The binder covers a largely helical face of the transcriptional regulator MraZ from Pseudoroseomonas oryzae. Acidic side chains line much of this surface, beside a patch of alanines and aromatic residues and some short stretches of strand.

Target sequence: MTRFLGTHVNRLDRKGRVSVPAPFRAELTRAESDELIFVPSHREACIEAYTSRAFDDLVEKLENFDEFSEEREDFAATLYADAHPMRPDSEGRIMMPEALIAHAGLQESVAFIGMGKKFQIWDPEAARQRNSQARARVGEKGLTLPGRGPARPEGGA

Starting 85-residue minibinder: QVSPEAREAYERFRAEFRRQIEEVERELRERGGEMTEEERRRRERRLRKLKRWLSALEANYRRNPDEEGARFLKRLFSRLARKAQ

The predicted pose of the binder on its target:
Amino acid sequence: MTRFLGTHVNRLDRKGRVSVPAPFRAELTRAESDELIFVPSHREACIEAYTSRAFDDLVEKLENFDEFSEEREDFAATLYADAHPMRPDSEGRIMMPEALIAHAGLQESVAFIGMGKKFQIWDPEAARQRNSQARARVGEKGLTLPGRGPARPEGGA
Amino acid sequence: QVSPEAREAYERFRAEFRRQIEEVERELRERGGEMTEEERRRRERRLRKLKRWLSALEANYRRNPDEEGARFLKRLFSRLARKAQ
């Protein structure tokens, strides 16, 4: 089972090259896959990254969930239209397309954030701001788990 | 760089979708008056679906005309062909 975990920050060079974190590349090897599918997120200024299998599973769910919902069909078609299949080179690097750089506002650094079966690519500062806003909303609504303590701050940068 | 494999897969896939689109359009044009309202709406929804997917695949081909794109299109085409049956 593929598991992308942890946060890793790598440099994005001027040609758009960036190393995929070694732990993430190890997961691709374990899955016997070297292809990643990158898609701009429709909800956030980040890039979603999937293995080919995880991407196919996502699309299958969208297509089977509600045959009468044209919204789901439009979304699935958009995923295919905007998808960027890429394979890390022999040094583990990908060439990040300009469209994805623009979508996520990527500059000189890129945060890779593991999400289990997928990972996300963020501008590091944008990721920190989103995390701070998420923690504020949880605190404002009084949402706590057992112990009624506030959520611990996540490590920044 | 444009991969010959990507161009060939795209052209084959485009031809298949265009054929299916023309078939549905012909059916609506020639037999629409004989259809129930529900049958007509199903055909029209199918037509919109086929056109949407064709447009999505054309957009992806323009974005990824290389070997990685070819592999992706072939997988996608196989999937969509099964769903169209």

The structures and binding effects described here are a model's plausible estimates, and none has been measured. Each candidate mutates the parent sequence, the best binder so far, whose second and third helices face MraZ.

## Candidate 1

The mutations are p.Arg52Gly, p.Glu68Pro and p.Arg79Lys. In the parent, Arg52 pairs with target Glu73 and Asp74, Glu68 with target Arg87, and Arg79 with target Glu63. The predicted binding call is much weaker. All these salt bridges vanish, and Lys79 rests against target Asp56. Glycine and proline may also unsettle their helices, but the effects cannot be separated.

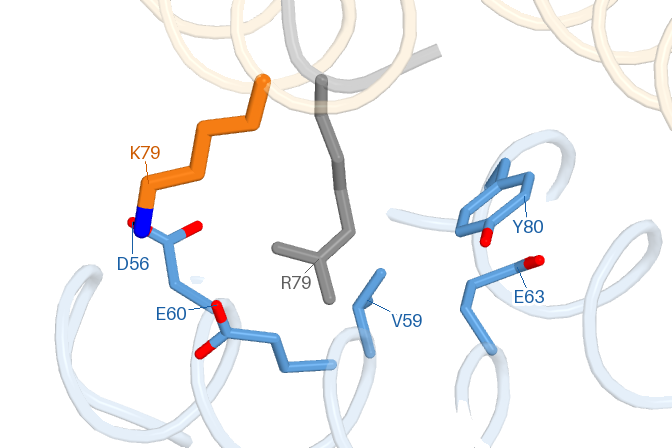
Binder p.Arg79Lys near target Asp56, Glu63 and Tyr80, with the old side chain gray, the new one orange and target residues blue. Only one of the repeated predictions is pictured each time, with dashes for its possible hydrogen bonds; the text follows the consensus of the predictions, so the two can differ.

## Candidate 2

Binder Ala56 sits against target Ala77 and Ala81, Asn60 hydrogen-bonds to the target backbone at Tyr80 and Ala83, and Arg75 pairs with target Glu35 and Asp56. When p.Ala56Glu, p.Asn60Glu and p.Arg75His are applied, predicted binding weakens sharply. The model finds no reliable placement, plausibly because the binder turns more negative against an acidic surface.

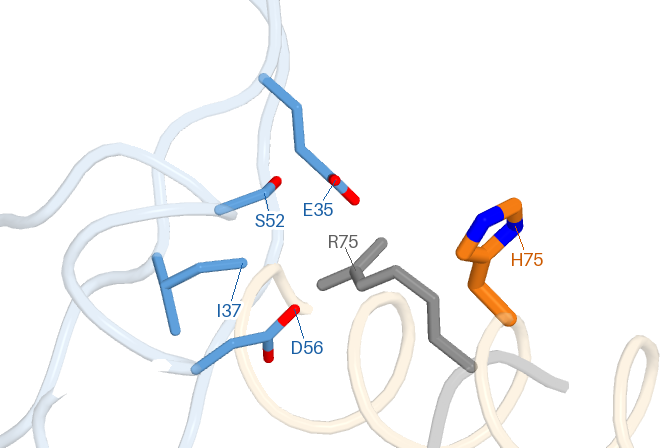
Binder p.Arg75His, overlaid on the parent's pose, near target Glu35 and Asp56.

## Candidate 3

This candidate combines p.Arg45Leu, p.Asn60His and p.Phe72Ile. Binder Arg45 grazes target Glu70, Asn60 bonds to the target backbone, and Phe72 nestles among target Ile37, Phe55, Tyr80, Ala83 and Pro85. Per the model, recognition is probably severely impaired. Leu45 reaches target Phe68 and His60 still finds backbone partners, but Ile72 retains only target Pro85. An underfilled hydrophobic pocket is a likely contributor.

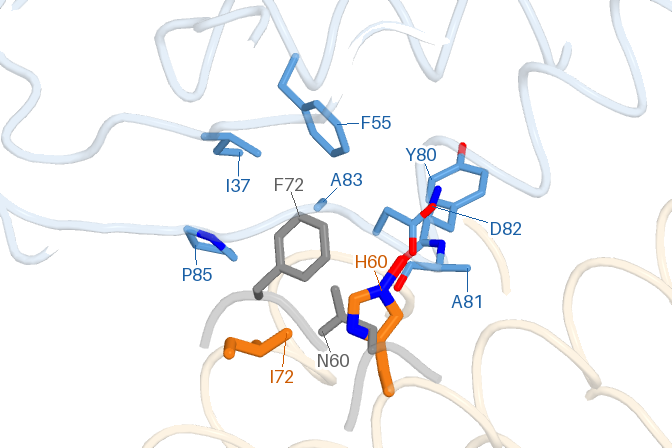
Binder p.Phe72Ile and p.Asn60His near target Ile37, Phe55, Tyr80 and Pro85.

## Candidate 4

Alone, p.Phe72Asp replaces the ring in that pocket with a short acid. The call is a large predicted loss of binding. No dependable complex emerges, presumably because aspartate gives up the ring's packing and puts a charge among nonpolar neighbors.

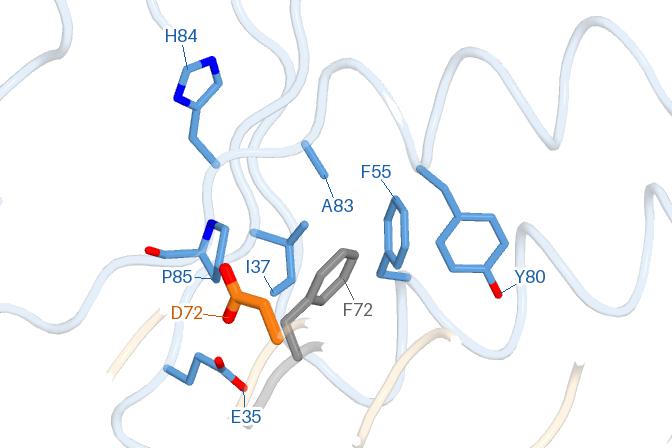
Binder p.Phe72Asp, overlaid on the parent's pose, near target Ile37, Phe55 and Tyr80.

## Candidate 5

Binder Arg45 and Arg48 lie by target Glu70, Arg48 forming a salt bridge, while Arg79 engages target Glu63 and Tyr80. With p.Arg45Val, p.Arg48Ala and p.Arg79Gln applied, binding is expected to weaken. Val45 meets target Phe68, Ala48 loses touch, and Gln79 keeps a hydrogen bond to target Tyr80. Binder Arg52 picks up target Glu70, yet the overall loss of positive charge may matter more.

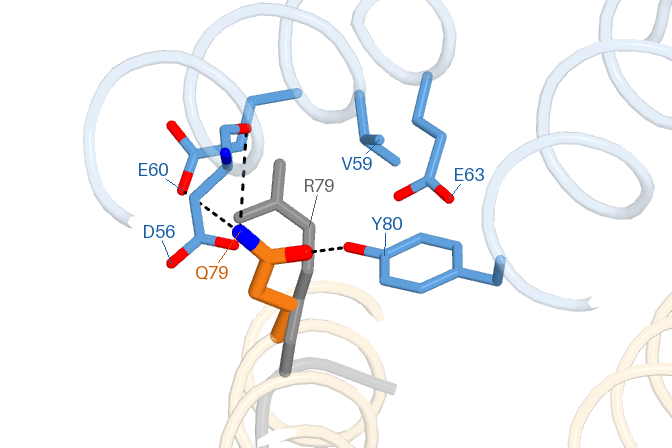
Binder p.Arg79Gln near target Asp56, Glu63 and Tyr80.

## Candidate 6

Here p.Arg45Val accompanies p.Ala56Phe and p.Arg63Met. Binder Arg45 skims target Glu70, Ala56 faces the target alanines, and Arg63 bonds to target Asp82 and the Ala81 backbone. The model suggests greatly impaired recognition. Val45 brushes target Asp66, Met63 packs without polar bonds, and Phe56 meets target Ala76, Ala77 and Tyr80. The ring may wedge the helices apart, since binder Arg48, Arg52 and Trp53 all shed contacts.

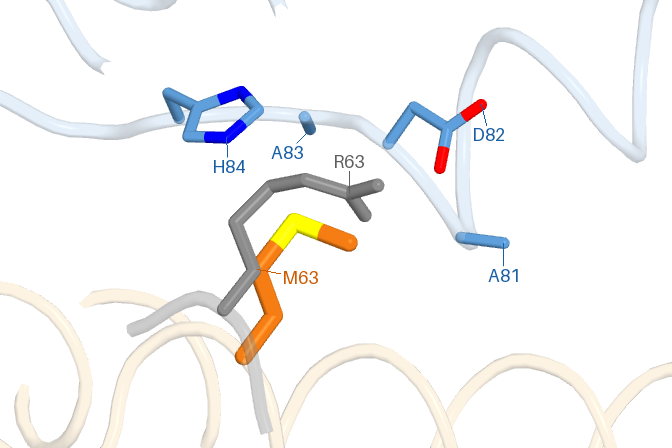
Binder p.Arg63Met near target Ala81, Asp82 and His84.

## Candidate 7

The mutations are p.Trp53Tyr, p.Asn64Leu and p.Arg79Tyr. Binder Trp53 and Arg79 both lean on target Tyr80, and Asn64 hydrogen-bonds to the backbone of target Ala83. Binding is called far weaker in the prediction. The complex is too uncertain to interpret, though leucine cannot make asparagine's side-chain bond and tyrosine covers less surface than tryptophan.

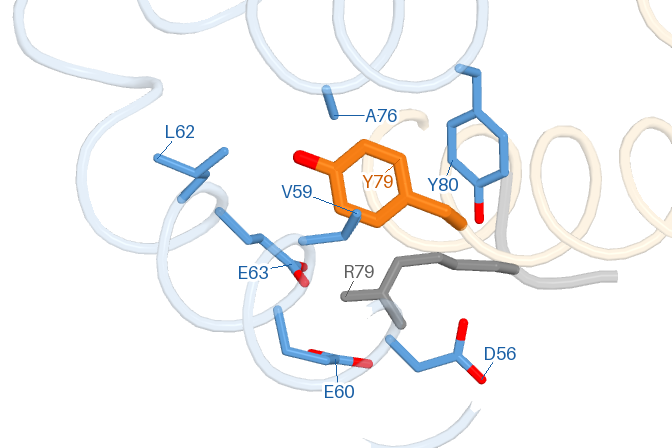
Binder p.Arg79Tyr near target Val59, Glu63 and Tyr80.

## Candidate 8

Binder Arg75 bridges to target Glu35 and Asp56. When p.Arg75Glu reverses its charge, modelled binding weakens. The salt bridges disappear and Glu75 lies near target Asp56, so attraction has probably become repulsion.

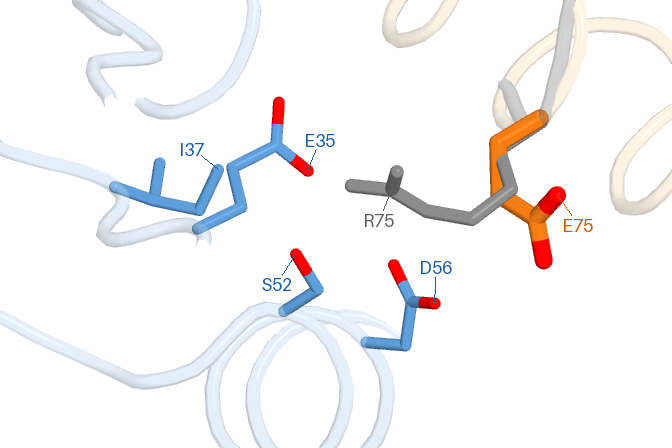
Binder p.Arg75Glu near target Glu35 and Asp56.

## Candidate 9

This candidate carries p.Arg52Phe, p.Leu76Val and p.Leu80His. Binder Arg52 pairs with target Glu73 and Asp74, Leu76 touches target Tyr80, and Leu80 just reaches target Glu63. Per the model, recognition probably suffers badly. Val76 keeps target Tyr80, and His80 gains hydrogen bonds to it and target Glu63. Phe52 lies against target Asp74 and Ala77, perhaps too bulky there, as binder Lys49 and Trp53 also lose contacts.

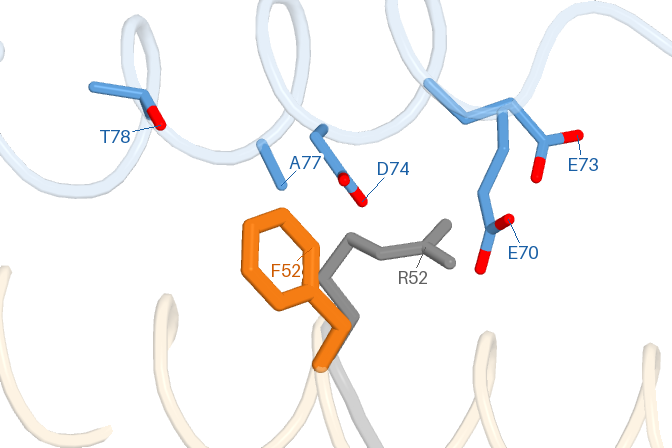
Binder p.Arg52Phe near target Glu73, Asp74 and Ala77.

## Candidate 10

The mutations p.Arg45Met, p.Lys49Arg and p.Ala56Glu alter residues touching target Glu70, Glu73 and the Ala77/Ala81 patch, respectively. The predicted call is a steep drop in binding. The binder has no trustworthy placement. Glu56, shared with candidate 2, is the natural suspect in such a close, nonpolar space, though it is not isolated.

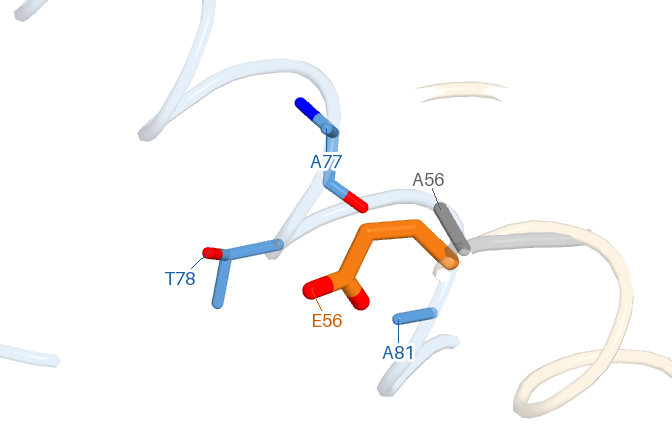
Binder p.Ala56Glu, overlaid on the parent's pose, near target Ala77 and Ala81.

## Candidate 11

Binder Phe72 occupies the pocket by target Ile37 and Phe55. When p.Phe72Asn is applied, the interaction is predicted to weaken greatly. The model cannot settle on a complex. Since neutral asparagine fares like aspartate, losing the large hydrophobic ring appears costly regardless of charge.

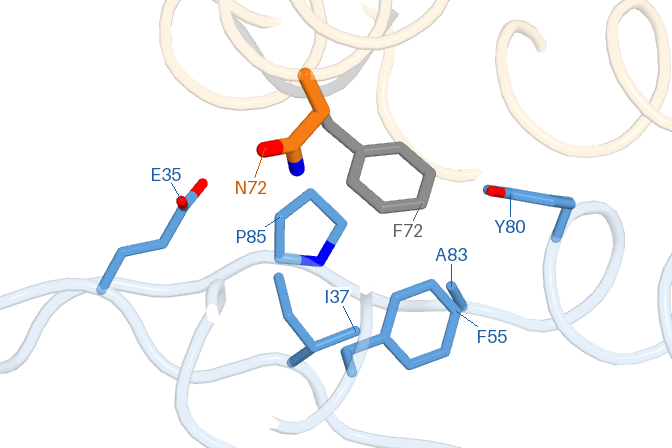
Binder p.Phe72Asn, overlaid on the parent's pose, near target Ile37, Phe55 and Tyr80.

## Candidate 12

Binder Glu68 rests on target Pro85, between attractive Arg87 and repulsive Glu35. Per the model, p.Glu68Lys probably leaves recognition about intact. Lys68 lies along target Pro85 and Met86, and losing both attraction and repulsion may roughly balance out. The parent is still the starting design.

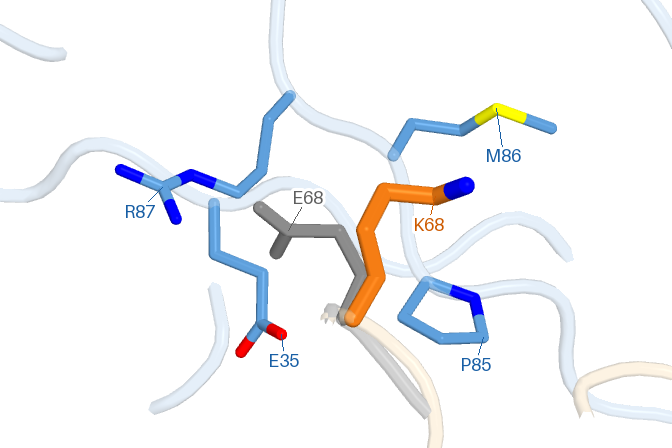
Binder p.Glu68Lys near target Glu35, Pro85, Met86 and Arg87.

## Candidate 13

Now p.Glu68Lys, beside target Pro85, joins p.Ala56Asp and p.Ala59Phe, whose original alanines both touch target Ala81. The computed call is much weaker binding. No credible arrangement is found. Because Lys68 is tolerated alone, charge or bulk at the alanine positions is the likelier cause.

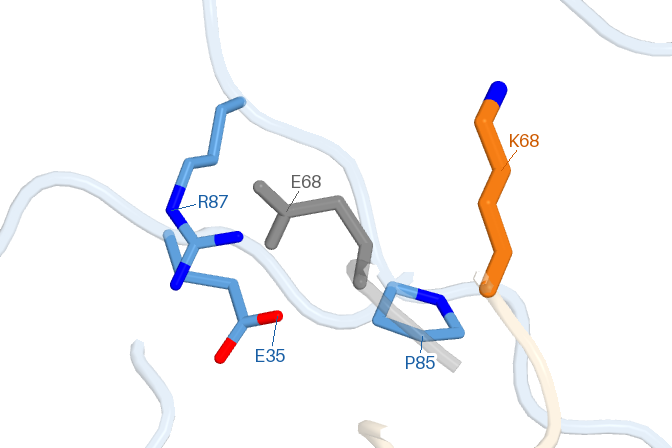
Binder p.Glu68Lys near target Glu35, Pro85 and Arg87.

## Candidate 14

Binder Arg79 forms a salt bridge with target Glu63 and a hydrogen bond with target Tyr80. When p.Arg79Leu is applied, binding is expected to strengthen. Leu79 settles against target Asp56 and Val59, while binder Lys49 and Trp53 take over target Glu63. Leucine probably suits the nonpolar valine better than the polar residues tried here, and may fit more easily than tyrosine. This becomes the parent sequence.

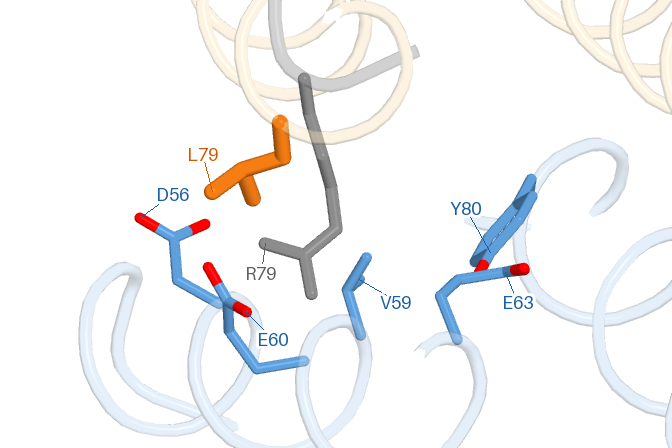
Binder p.Arg79Leu near target Asp56, Val59, Glu63 and Tyr80.

## Candidate 15

The mutations are p.Arg45His, p.Arg63Asn and p.Ala84Leu. Binder Arg45 now touches target Phe68, Arg63 engages target Ala81, Asp82 and His84, and Ala84 has no lasting partner. The model indicates probably enhanced recognition. His45 stays on target Phe68, Asn63 keeps the backbone bond but loses the salt bridge, and Leu84 remains uninvolved. Binder Asn64 gains a hydrogen bond to target His84, which may help, though the contacts explain little. All three mutations carry forward.

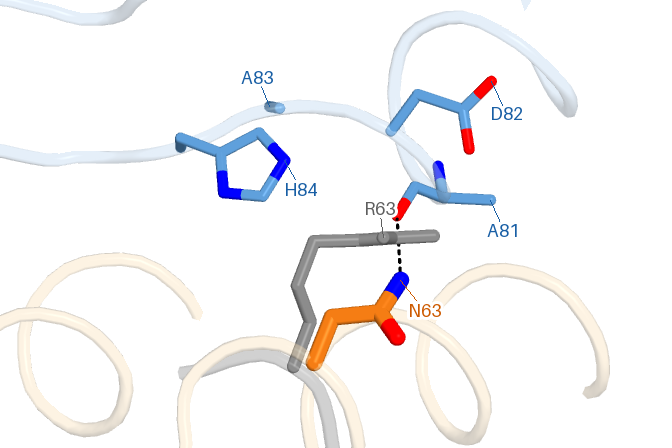
Binder p.Arg63Asn near target Ala81, Asp82 and His84.

## Candidate 16

This candidate combines p.Phe13Trp, p.Arg52Leu and p.Leu76Val. Binder Phe13 makes no stable target contact, Arg52 engages target Glu73 and Asp74, and Leu76 touches target Val59 and Tyr80. The predicted binding call is improved. Trp13 stays off the interface, Val76 meets target Phe55, and Leu52 lies on target Glu73 and Ala77 as binder Arg48 takes up the nearby acids.

Leucine may fill space that glycine leaves empty without phenylalanine's bulk. Val76 also appears in candidate 9, so no single mutation earns the credit. All three enter the parent sequence.

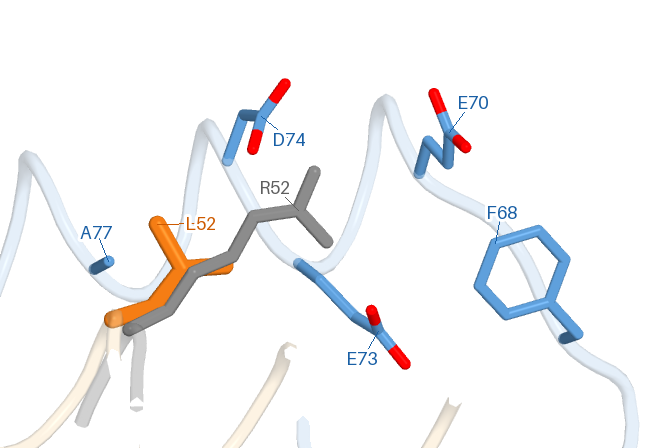
Binder p.Arg52Leu near target Glu73, Asp74 and Ala77.

## Candidate 17

Binder Ala59 touches target Ala81, Asn63 touches target His84, and Leu80 lies on target Glu63 and Tyr80. When p.Ala59Pro, p.Asn63Phe and p.Leu80Ala are applied, predicted binding falls sharply. The binder's position becomes uncertain. Proline may distort the second helix while alanine removes packing from the third.

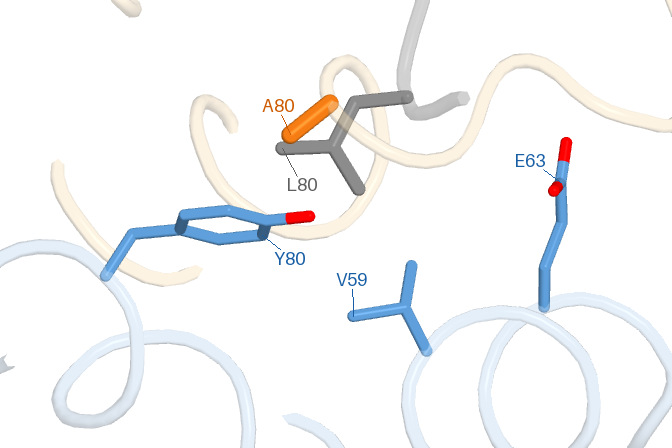
Binder p.Leu80Ala near target Val59, Glu63 and Tyr80.

## Candidate 18

The mutations are p.Asn60Glu, p.Leu79Gly and p.Lys83Arg. Binder Asn60 bonds to the target backbone, Leu79 covers target Asp56 and Val59, and Lys83 engages target Glu60, Glu63 and Asn64. Per the model, recognition is probably heavily impaired. No convincing complex forms. Glutamate cannot donate hydrogen bonds to backbone carbonyls and glycine removes leucine's packing, so either could contribute.

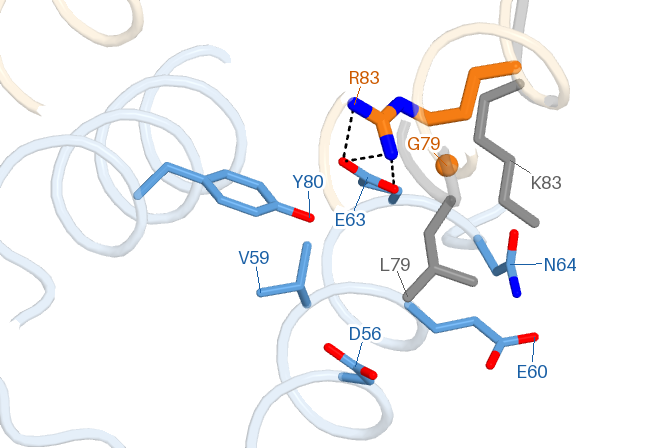
Binder p.Lys83Arg and p.Leu79Gly near target Asp56, Val59, Glu60 and Asn64.

## What the predictions favor

Candidate 16 is best overall, with a confidently modelled interface and predicted binding far better than the start. It carries p.Phe13Trp, p.Arg45His, p.Arg52Leu, p.Arg63Asn, p.Leu76Val, p.Arg79Leu and p.Ala84Leu.

Final sequence: QVSPEAREAYERWRAEFRRQIEEVERELRERGGEMTEEERRRREHRLRKLKLWLSALEANYRNNPDEEGARFLKRVFSLLARKLQ

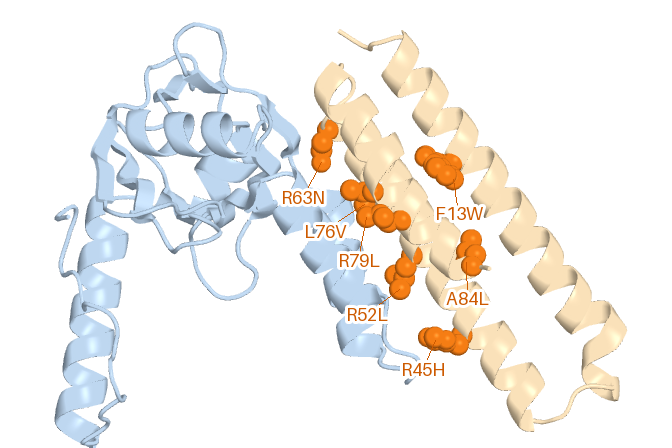
The final complex, with the target pale blue, the binder pale orange and side chains that differ from the start as orange spheres.

The predictions favor a hydrophobic center: binder Phe72 in the pocket by target Ile37 and Phe55, Leu79 against target Val59, and Arg75 alongside to pair with target Asp56. Single mutations support these choices, whereas binder position 68 accepts either glutamate or lysine.

Combined mutations give weaker support for small residues at binder positions 56 and 59 opposite target Ala81, asparagines at 60 and 64 for the target backbone, and Trp53 and Leu80 against target Tyr80. Binder Leu52 suits target Ala77 in a design where Arg48, Lys49 and Lys83 meet the surrounding acids, so some salt bridges appear worth trading for packing.

The predictions disfavor small polar residues at binder position 72 and an acid at 75. More tentatively, they argue against bulk or charge at 56 and 59, an acid at 60, and glycine or proline in the contacting helices.